# Antibody replacements at the surface of ribosomal protein uL6

The target is protein uL6 of the large ribosomal subunit from Aliarcobacter butzleri, and the binder is an antibody Fv. The site combines strands, neighboring loops and one face of a helix. Every structure and binding outcome here is a computational prediction, not a measurement.

Target: MSRIGKKPITIPAGIEVTVNGTLISVKKGNNVSTVETHGRVGIEVANGQVILTRNGDTKESSAFWGTYRALTANAINGLHEGFTKSLEINGVGYRATLKGDILELALGYSHPINYEIPKGLEITVEKNIVSVKGADKQQVGQAAAIIRGFRKPEPYKGKGVKYTDEKIIRKAGKTSKK

Starting Fv: VH: QVQLQESGPGLVAPSQSLSITCTVSGFSLTKHSVNWVRQPPGKGLEWLGMIWGNGDTSYNSALKSRLSISKDNSKSQVFLKMNSLHTDDTARYYCARLSSNALGYWGQGTTLTVSS VL: DIVLTQSPASLSASVGETVTITCRASGNIFNLLAWYQQKQGKSPQLLVYYASKLADGVPSRFSGSGSGTQYSLKINSLQPDDFGSYYCQHSFMTPYTFGGGTKLEIK

Modelled complex:
């Protein structure tokens, strides 16, 4: 397809991208992130850009192209800017407190929950907002999902832990009744 | 490389105190928790306590009146102290690093024998 | 304190068999459960964390499962190197108690 490779990935200043065989390495200072393509895509690094091309014209090769392009773009963005997922803790007596490597969560259980902050992540707490930041988008998402799972939000803006970008269906405004 | 190594007295008389040092390398004690675990001969694992990166501690409920955990971040050392030793305190003592809410890195352990 | 009850306390099995060890918690621990293997005279080694995630270097014949208060470690196609003791441990709230252990012996 002549449209393949028209969407290069720009390499920001301070990021170094190299290719060794089928492995894409993304480096910022001492931090390295890798994407193993297994030869499922063509890879070119030139003129401050990464260009991925599909190997063939099948539905599978198009799916691989999209996957590895997204993984490569995420690796670059993760090292350049980082990924963040934020949670809001709602409820009387509910709170989060940082204790070094532990996020302590008071969520209505008989004792606080002690969630250890995984390697590669940074967690911050401001008021009732818990923010998880890291270079690996999947790791950030997984940690945020675990924290949310300790007390999922009750229906209709109830107590719990929710994603800050989680849309709550407006109650009376969304239904035909008030 | 993450490594932990315990060192202690080996043999101690009853009623005396134990002091075991865990020397760590490959990570910062300000960012990681260290746990103490013991195992009497032929028995299971018993969690003794921990020290978090910020210096807070928590202890085994049954032993907490006799336990103290402290650390020196600059020397990469964690200390376990236990007072009023009994022969039942004879065990292998481990330090281990908490990572992802599990003990992923263990020292080799040091044996304490409490005997007259 | 949360108590972990491991079953069975001992288990005999042959190479090539599949075995399952269970760990029951006295309260919900939200998948904050780890499994360890300990061979005679050695330090424990982490097998599973977060109830189902394999630690680095652990063979895929090991798997963890469960939620709430009920958890299991499954070992497919037992190898000679798999015989030893197994422990569960929670890290939901201190004290981080261990289960009583399961000794897995060759039949």
């Amino acid at each position: 397809m002549s449209r393949i490779g028209k969407k290069p990935i720009t390499i920001p200043a301070g990021i170094e991208v190299t290719v060794n065989g089928t492995l894409i390495s993304v480096k910022k200072g001492n931090n390295v992130s890798t994407v193993e393509t297994h030869g499922r895509v063509g890879i070119e690094v030139a003129n401050g850009q990464v260009i991925l091309t599909r190997n063939g014209d099948t539905k599978e090769s198009s799916a691989f192209w999209g996957t590895y392009r997204a993984l490569t773009a995420n690796a670059i963005n993760g090292l350049h800017e980082g990924f963040t997922k934020s949670l809001e803790i709602n409820g009387v007596g509910y709170r989060a407190t940082l204790k070094g490597d532990i996020l302590e969560l008071a969520l209505g259980y008989s004792h606080p929950i002690n969630y250890e902050i995984p390697k590669g992540l940074e967690i911050t707490v401001e008021k009732n907002i818990v923010s998880v930041k890291g270079a690996d988008k999947q790791q950030v998402g997984q940690a945020a999902a675990i924290i949310r799972g300790f007390r999922k939000p009750e229906p209709y803006k109830g107590k719990g832990v929710k994603y800050t970008d989680e849309k709550i269906i407006r109650k009376a405004g969304k239904t035909s009744k008030k | 490389q993450v490594q932990l190594q315990e060192s202690g007295p080996g043999l101690v008389a009853p009623s005396q105190s134990l002091s075991i040092t865990c020397t760590v390398s490959g990570f910062s004690l300000t960012k990681h928790s260290v746990n103490w675990v013991r195992q009497p001969p032929g028995k299971g694992l018993e969690w003794l306590g921990m020290i978090w990166g910020n210096g807070d501690t928590s202890y085994n409920s049954a032993l907490k009146s006799r336990l103290s955990i402290s650390k020196d971040n600059s020397k990469s050392q964690v200390f376990l102290k236990m007072n009023s030793l009994h022969t039942d305190d004879t065990a292998r003592y481990y330090c281990a690093r908490l990572s992802s809410n599990a003990l992923g890195y263990w020292g080799q352990g040091t044996t304490l024998t409490v005997s007259s | 304190d949360i108590v972990l009850t491991q079953s069975p306390a001992s288990l005999s099995a042959s190479v090539g068999e599949t075995v399952t060890i269970t760990c029951r918690a006295s309260g919900n621990i939200f998948n904050l459960l780890a499994w360890y293997q300990q061979k005679q005279g050695k330090s424990p080694q982490l097998l599973v964390y977060y109830a189902s995630k394999l630690a680095d270097g652990v063979p895929s014949r090991f798997s963890g499962s469960g939620s709430g208060t009920q958890y299991s470690l499954k070992i497919n196609s037992l190898q000679p190197d798999d015989f030893g003791s197994y422990y569960c441990q929670h890290s939901f709230m201190t004290p981080y108690t261990f289960g009583g252990g399961t000794k897995l012996e060759i039949k």

Numbering is sequential along each chain. Antibody residues are labeled heavy-chain or light-chain, and the residues they contact belong to the target. Each variant is compared with the template, the best design so far.

## 1. Heavy-chain G53D

With G53D in CDR-H2, predicted binding is reduced, and the starting design stays the template. The glycine only grazes target D101, and the variant has no reliable pose. A second carboxylate beside D101 plausibly causes repulsion.

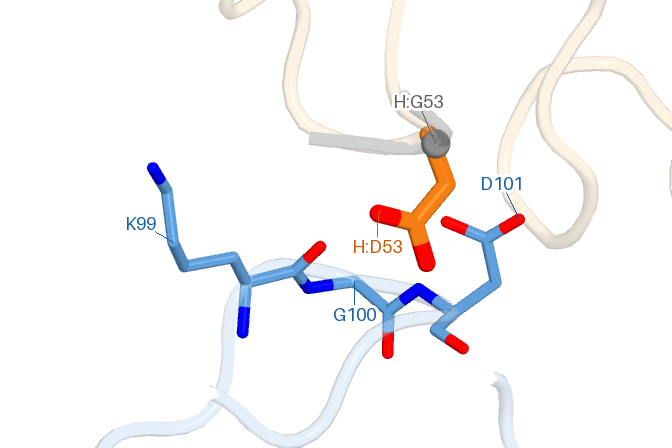
Heavy-chain G53D overlaid on the template pose near target K99, G100 and D101, with the old side chain gray, the new one orange and target residues blue. Throughout, dashed lines are the polar contacts of just the one model drawn; only those that persist from model to model count as bonds in the text.

## 2. Heavy-chain S33R

S33R in CDR-H1 is predicted to destabilize the complex and is dropped. The serine hydrogen-bonds to target D101 through both backbone and side chain. Arginine could in principle pair with that aspartate, but no dependable pose emerges, perhaps because it is too long.

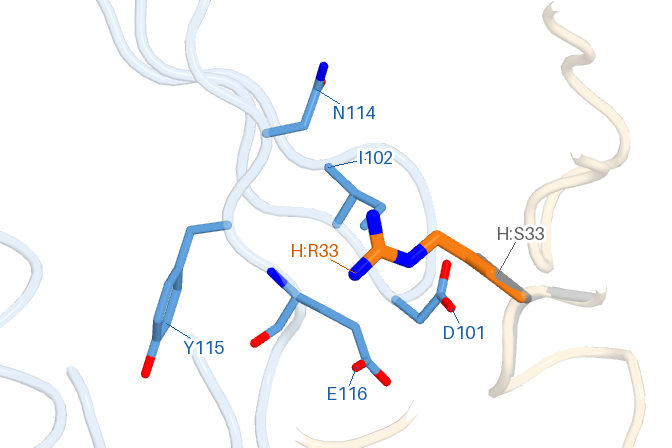
Heavy-chain S33R overlaid on the template pose near target D101, I102 and E116.

## 3. Heavy-chain S33Y + W52R + N101G

Combining S33Y, W52R and N101G, one in each heavy-chain CDR, is expected to hurt, so the template stays. Originally, these residues respectively bond to target D101, pack against I102, and grip the N114–E116 strand. The variant cannot be placed with confidence, and no single replacement can be blamed.

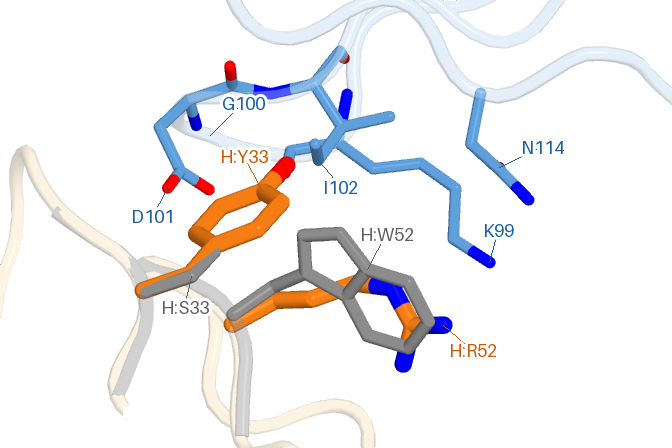
Heavy-chain S33Y + W52R overlaid on the template pose near target K99, D101 and I102.

## 4. Heavy-chain L98R + light-chain F30W + F92L

The modelled interaction gets weaker with L98R + F30W + F92L, and the set is discarded. Heavy-chain L98 (CDR-H3) rests against target E116, and light-chain F30 (CDR-L1) against Y109 and F150. Light-chain F92 (CDR-L3) touches I113 and bonds backbone to backbone with N114. The new pose is too uncertain to show which replacement is responsible.

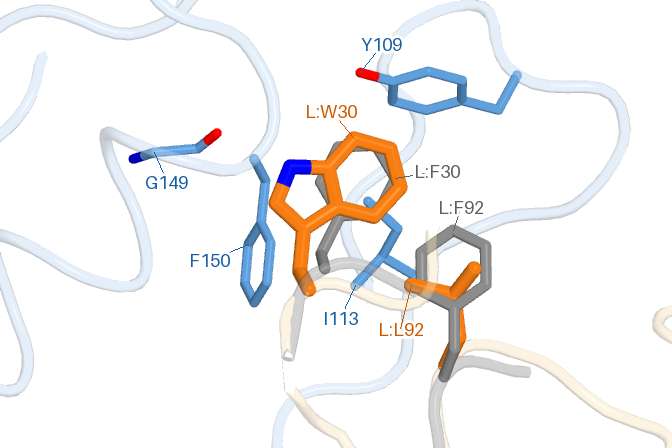
Light-chain F92L + F30W with target Y109, I113 and F150.

## 5. Heavy-chain S33P

S33P is predicted to be deleterious and is not kept. No trustworthy pose is found. Proline has neither a hydroxyl nor a backbone NH, so it probably cannot reproduce the serine's bonds to target D101, and it may distort CDR-H1.

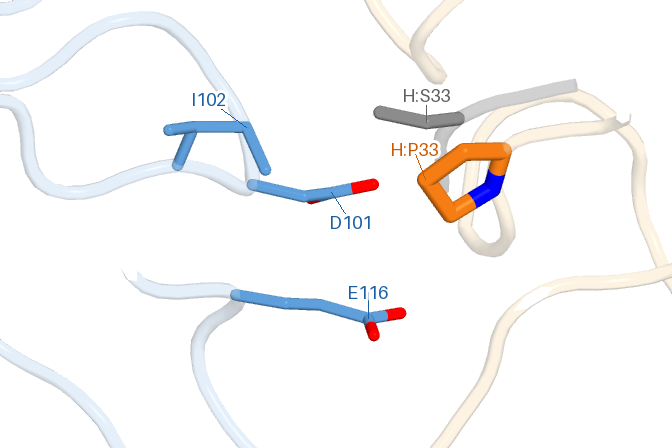
Heavy-chain S33P with target D101, I102 and E116.

## 6. Heavy-chain G53A

With G53A, predicted binding is improved, and this variant becomes the template. The alanine brushes target K99 instead of D101. Meanwhile, heavy-chain N54 loses its packing on K99, heavy-chain N101 its bond to N114, and light-chain Y50 its contact with Y115. These contacts do not explain the gain, though a methyl group might steady the loop without aspartate's charge.

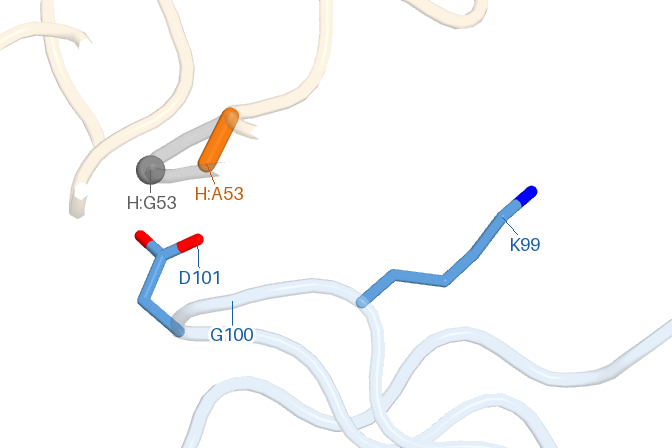
Heavy-chain G53A with target K99, G100 and D101.

## 7. Light-chain F92L

F92L alone is predicted to stabilize the complex greatly and is carried forward. In the current template, the phenylalanine packs on target Y109 and I113. Leucine keeps I113 and restores the backbone hydrogen bond with N114 seen in the starting design. Light-chain Y96 also gains a bond to N114, and heavy-chain W52 reaches K99.

The smaller hydrophobe probably lets CDR-L3 settle against the strand. Variant 4 included this replacement, so its outcome there likely reflects the accompanying changes or the different template.

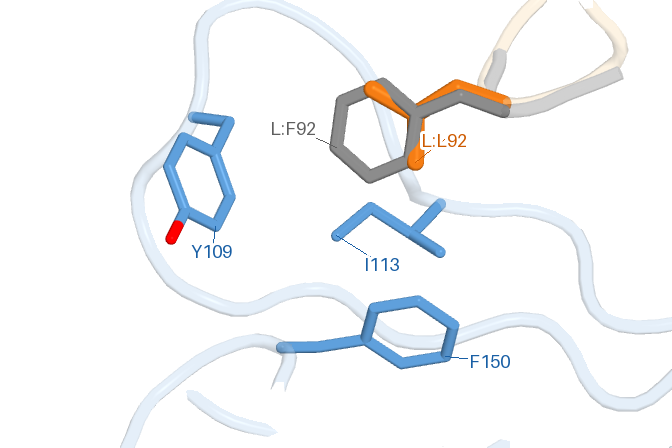
Light-chain F92L with target Y109, I113 and F150.

## 8. Heavy-chain S33N

S33N makes the modelled interaction much weaker, so serine stays. The template has a backbone hydrogen bond from this position to target D101, while the variant has no reliable pose. Asparagine is polar and only modestly larger. Together with arginine and proline, it suggests tight limits on size and backbone shape here.

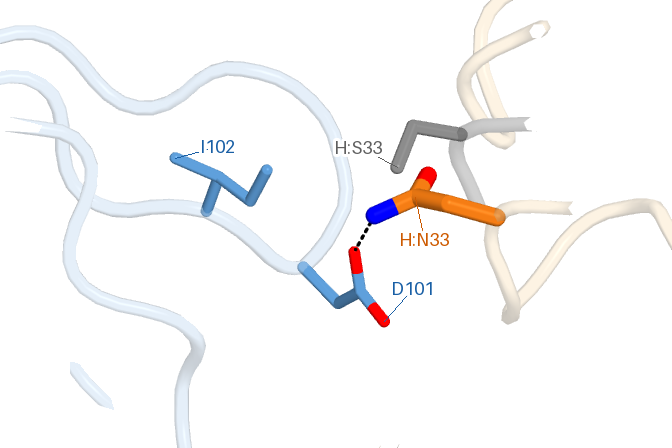
Heavy-chain S33N with target D101 and I102.

## 9. Heavy-chain D56T

D56T in CDR-H2 is expected to hurt badly and is rejected. The aspartate forms a salt bridge with target K99, which neutral threonine hardly reaches. Heavy-chain K31 and H32 also lose contacts with D101, and light-chain Y96 loses its bond to N114. The charge pair appears to anchor more than its immediate surroundings.

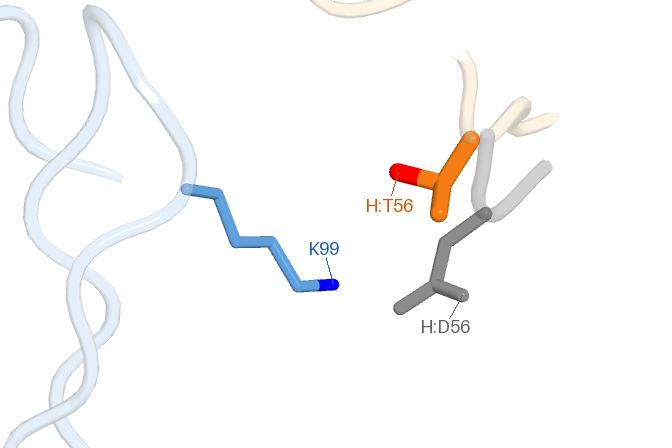
Heavy-chain D56T with target K99.

## 10. Heavy-chain W52F

W52F in CDR-H2 is predicted to be beneficial and joins the template. Phenylalanine retains the tryptophan's packing on target K99 and I102 and adds N114, while heavy-chain N54 regains K99. A single ring seems to fit better between the lysine's aliphatic stem and the neighboring strand residues.

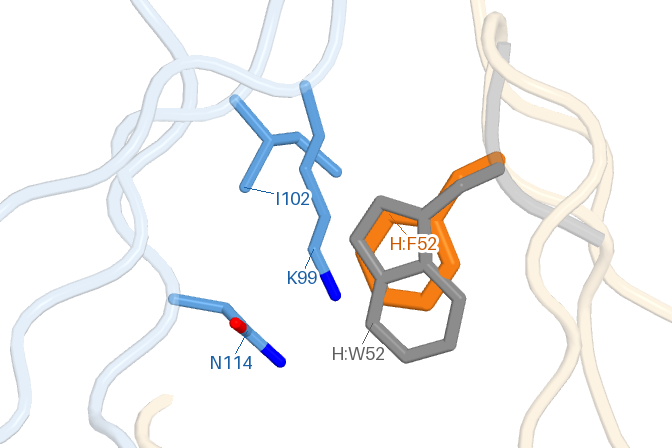
Heavy-chain W52F with target K99, I102 and N114.

## 11. Light-chain F30M + Y50D + Y96P

Predicted binding is reduced by F30M + Y50D + Y96P, one in each light-chain CDR, and none is kept. The phenylalanine covers target Y109, G149 and F150, whereas methionine holds only F150. Aspartate gives up the tyrosine's packing on I146, and proline gives up the bond to N114.

Heavy-chain L98 picks up I102, but heavy-chain N101 stops packing on Y115 and E116. Losing aromatic coverage is a plausible cause, though the three effects cannot be separated.

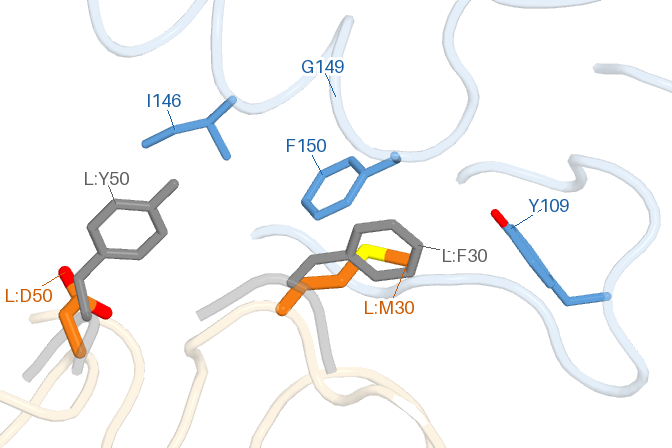
Light-chain F30M + Y50D with target Y109, I146, G149 and F150.

## 12. Heavy-chain A53G + S99L + S100D

A53G + S99L + S100D is expected to help, and all three enter the template. The restored glycine, like alanine, just skims target K99 and G100. In CDR-H3, leucine loses the serine's backbone bond to E116. Aspartate keeps its position's backbone bond to E116 and adds a hydrogen bond to the K119 backbone.

Heavy-chain K31 and D56 also gain packing on D101 and K99, respectively. The K119 bond may contribute, but no replacement is isolated here.

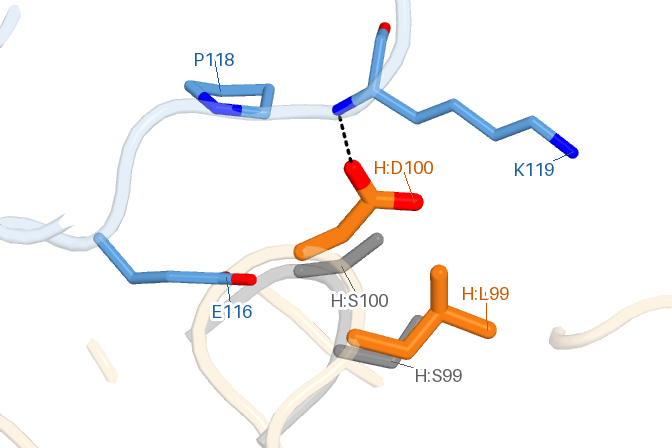
Heavy-chain S100D + S99L with target E116, P118 and K119.

## 13. Heavy-chain F52Y + N101L + light-chain L32I

With F52Y + N101L + L32I, predicted binding is essentially unchanged, and the template stays. The tyrosine adds a hydrogen bond to target N114. Leucine loses the asparagine's side-chain bond to E116 but keeps its packing and backbone bond. Isoleucine in CDR-L1 still touches F150.

Light-chain F30 gains Y109, while light-chain L92 loses F150 and heavy-chain D100 loses K119. These gains and losses may cancel.

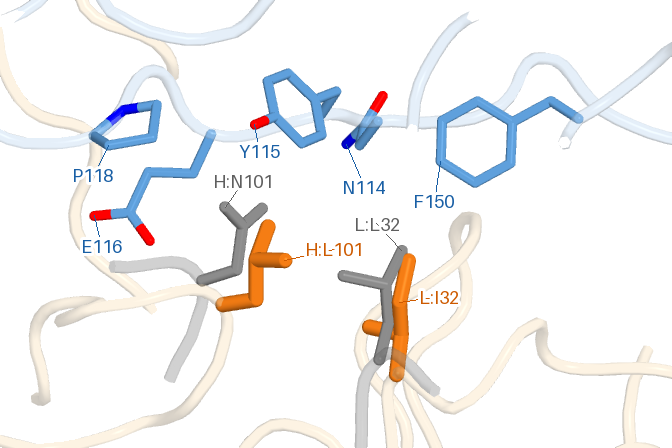
Heavy-chain N101L + light-chain L32I with target Y115, E116 and F150.

## 14. Light-chain L32M

L32M is predicted to be neutral and is not adopted. Methionine packs on target F150 as leucine does, suggesting that either medium-sized hydrophobe serves. Light-chain F30 again gains Y109 while heavy-chain D100 loses its K119 bond.

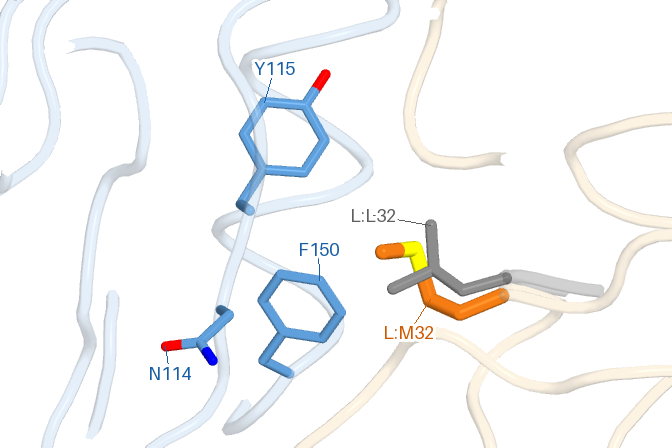
Light-chain L32M with target N114, Y115 and F150.

## 15. Heavy-chain N101Y

N101Y leaves the modelled interaction about the same, so asparagine stays. Tyrosine preserves the backbone bond to target E116, trades the side-chain bond there for one to Y115, and extends packing to P118 and I146. The broader contact brings no clear advantage, possibly because the shared backbone bond matters more.

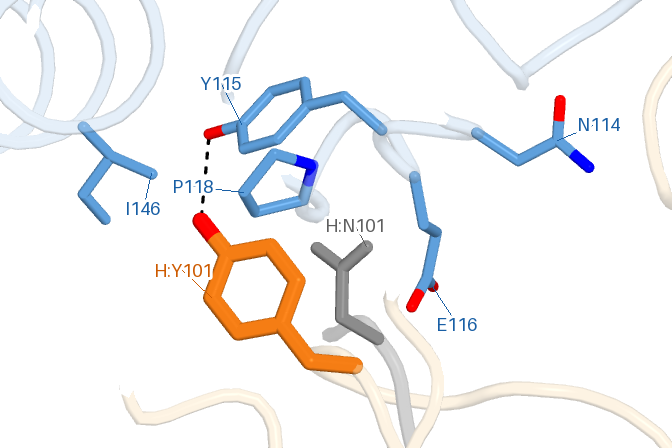
Heavy-chain N101Y with target Y115, E116, P118 and I146.

## 16. Heavy-chain D100Y

D100Y is expected neither to help nor to hurt, and the template is retained. Tyrosine exchanges the bond to target K119 for packing on P118, keeping the backbone bond to E116. Heavy-chain L99 and N101 gain bonds to E116 and N114, respectively, while heavy-chain F52 loses N114. The aspartate's K119 bond therefore looks replaceable.

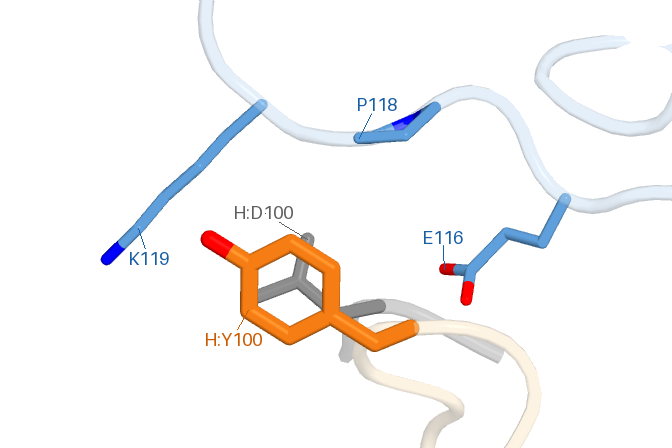
Heavy-chain D100Y with target E116, P118 and K119.

## The resulting design

The best design is variant 12, which differs from the start by heavy-chain W52F + S99L + S100D and light-chain F92L. Its interface is modelled with confidence, and its predicted binding is far stronger than that of the starting Fv.

Final Fv: VH: QVQLQESGPGLVAPSQSLSITCTVSGFSLTKHSVNWVRQPPGKGLEWLGMIFGNGDTSYNSALKSRLSISKDNSKSQVFLKMNSLHTDDTARYYCARLLDNALGYWGQGTTLTVSS VL: DIVLTQSPASLSASVGETVTITCRASGNIFNLLAWYQQKQGKSPQLLVYYASKLADGVPSRFSGSGSGTQYSLKINSLQPDDFGSYYCQHSLMTPYTFGGGTKLEIK

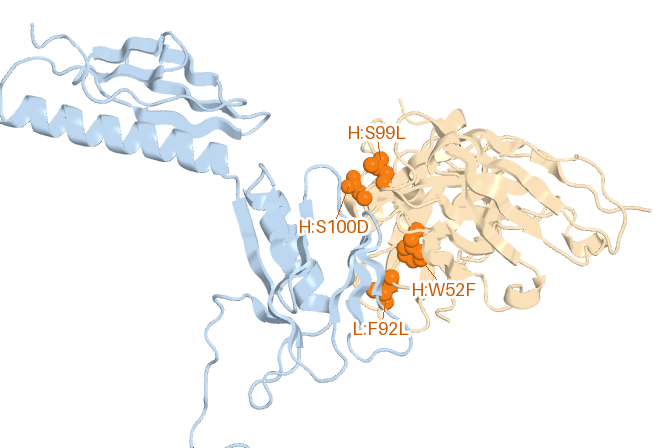
The whole final complex, with the target pale blue, the binder pale orange and side chains that differ from the start as orange spheres.

## What this target wants from a binder

Around target K99 and I102, the predictions favor an acidic side chain at heavy-chain 56 and a single aromatic ring at heavy-chain 52. Beside target D101, which heavy-chain K31 and H32 hold, they favor serine at heavy-chain 33 and glycine or alanine at heavy-chain 53.

Along the target's I113–E116 strand, they favor backbone hydrogen bonds. Leucine suits light-chain 92 better than phenylalanine, with light-chain Y96 also bonding to N114. Heavy-chain 100 and 101 accept varied side chains, with their backbone bonds to E116 preserved throughout.

On the helix, the favored design covers target I146, G149 and F150 with aromatics at light-chain 30 and 50 and a medium-sized hydrophobe at light-chain 32, although the aromatics were only replaced in combinations.

The predictions argue against removing the K99 salt bridge, placing aspartate at heavy-chain 53, or putting a larger residue or proline at heavy-chain 33.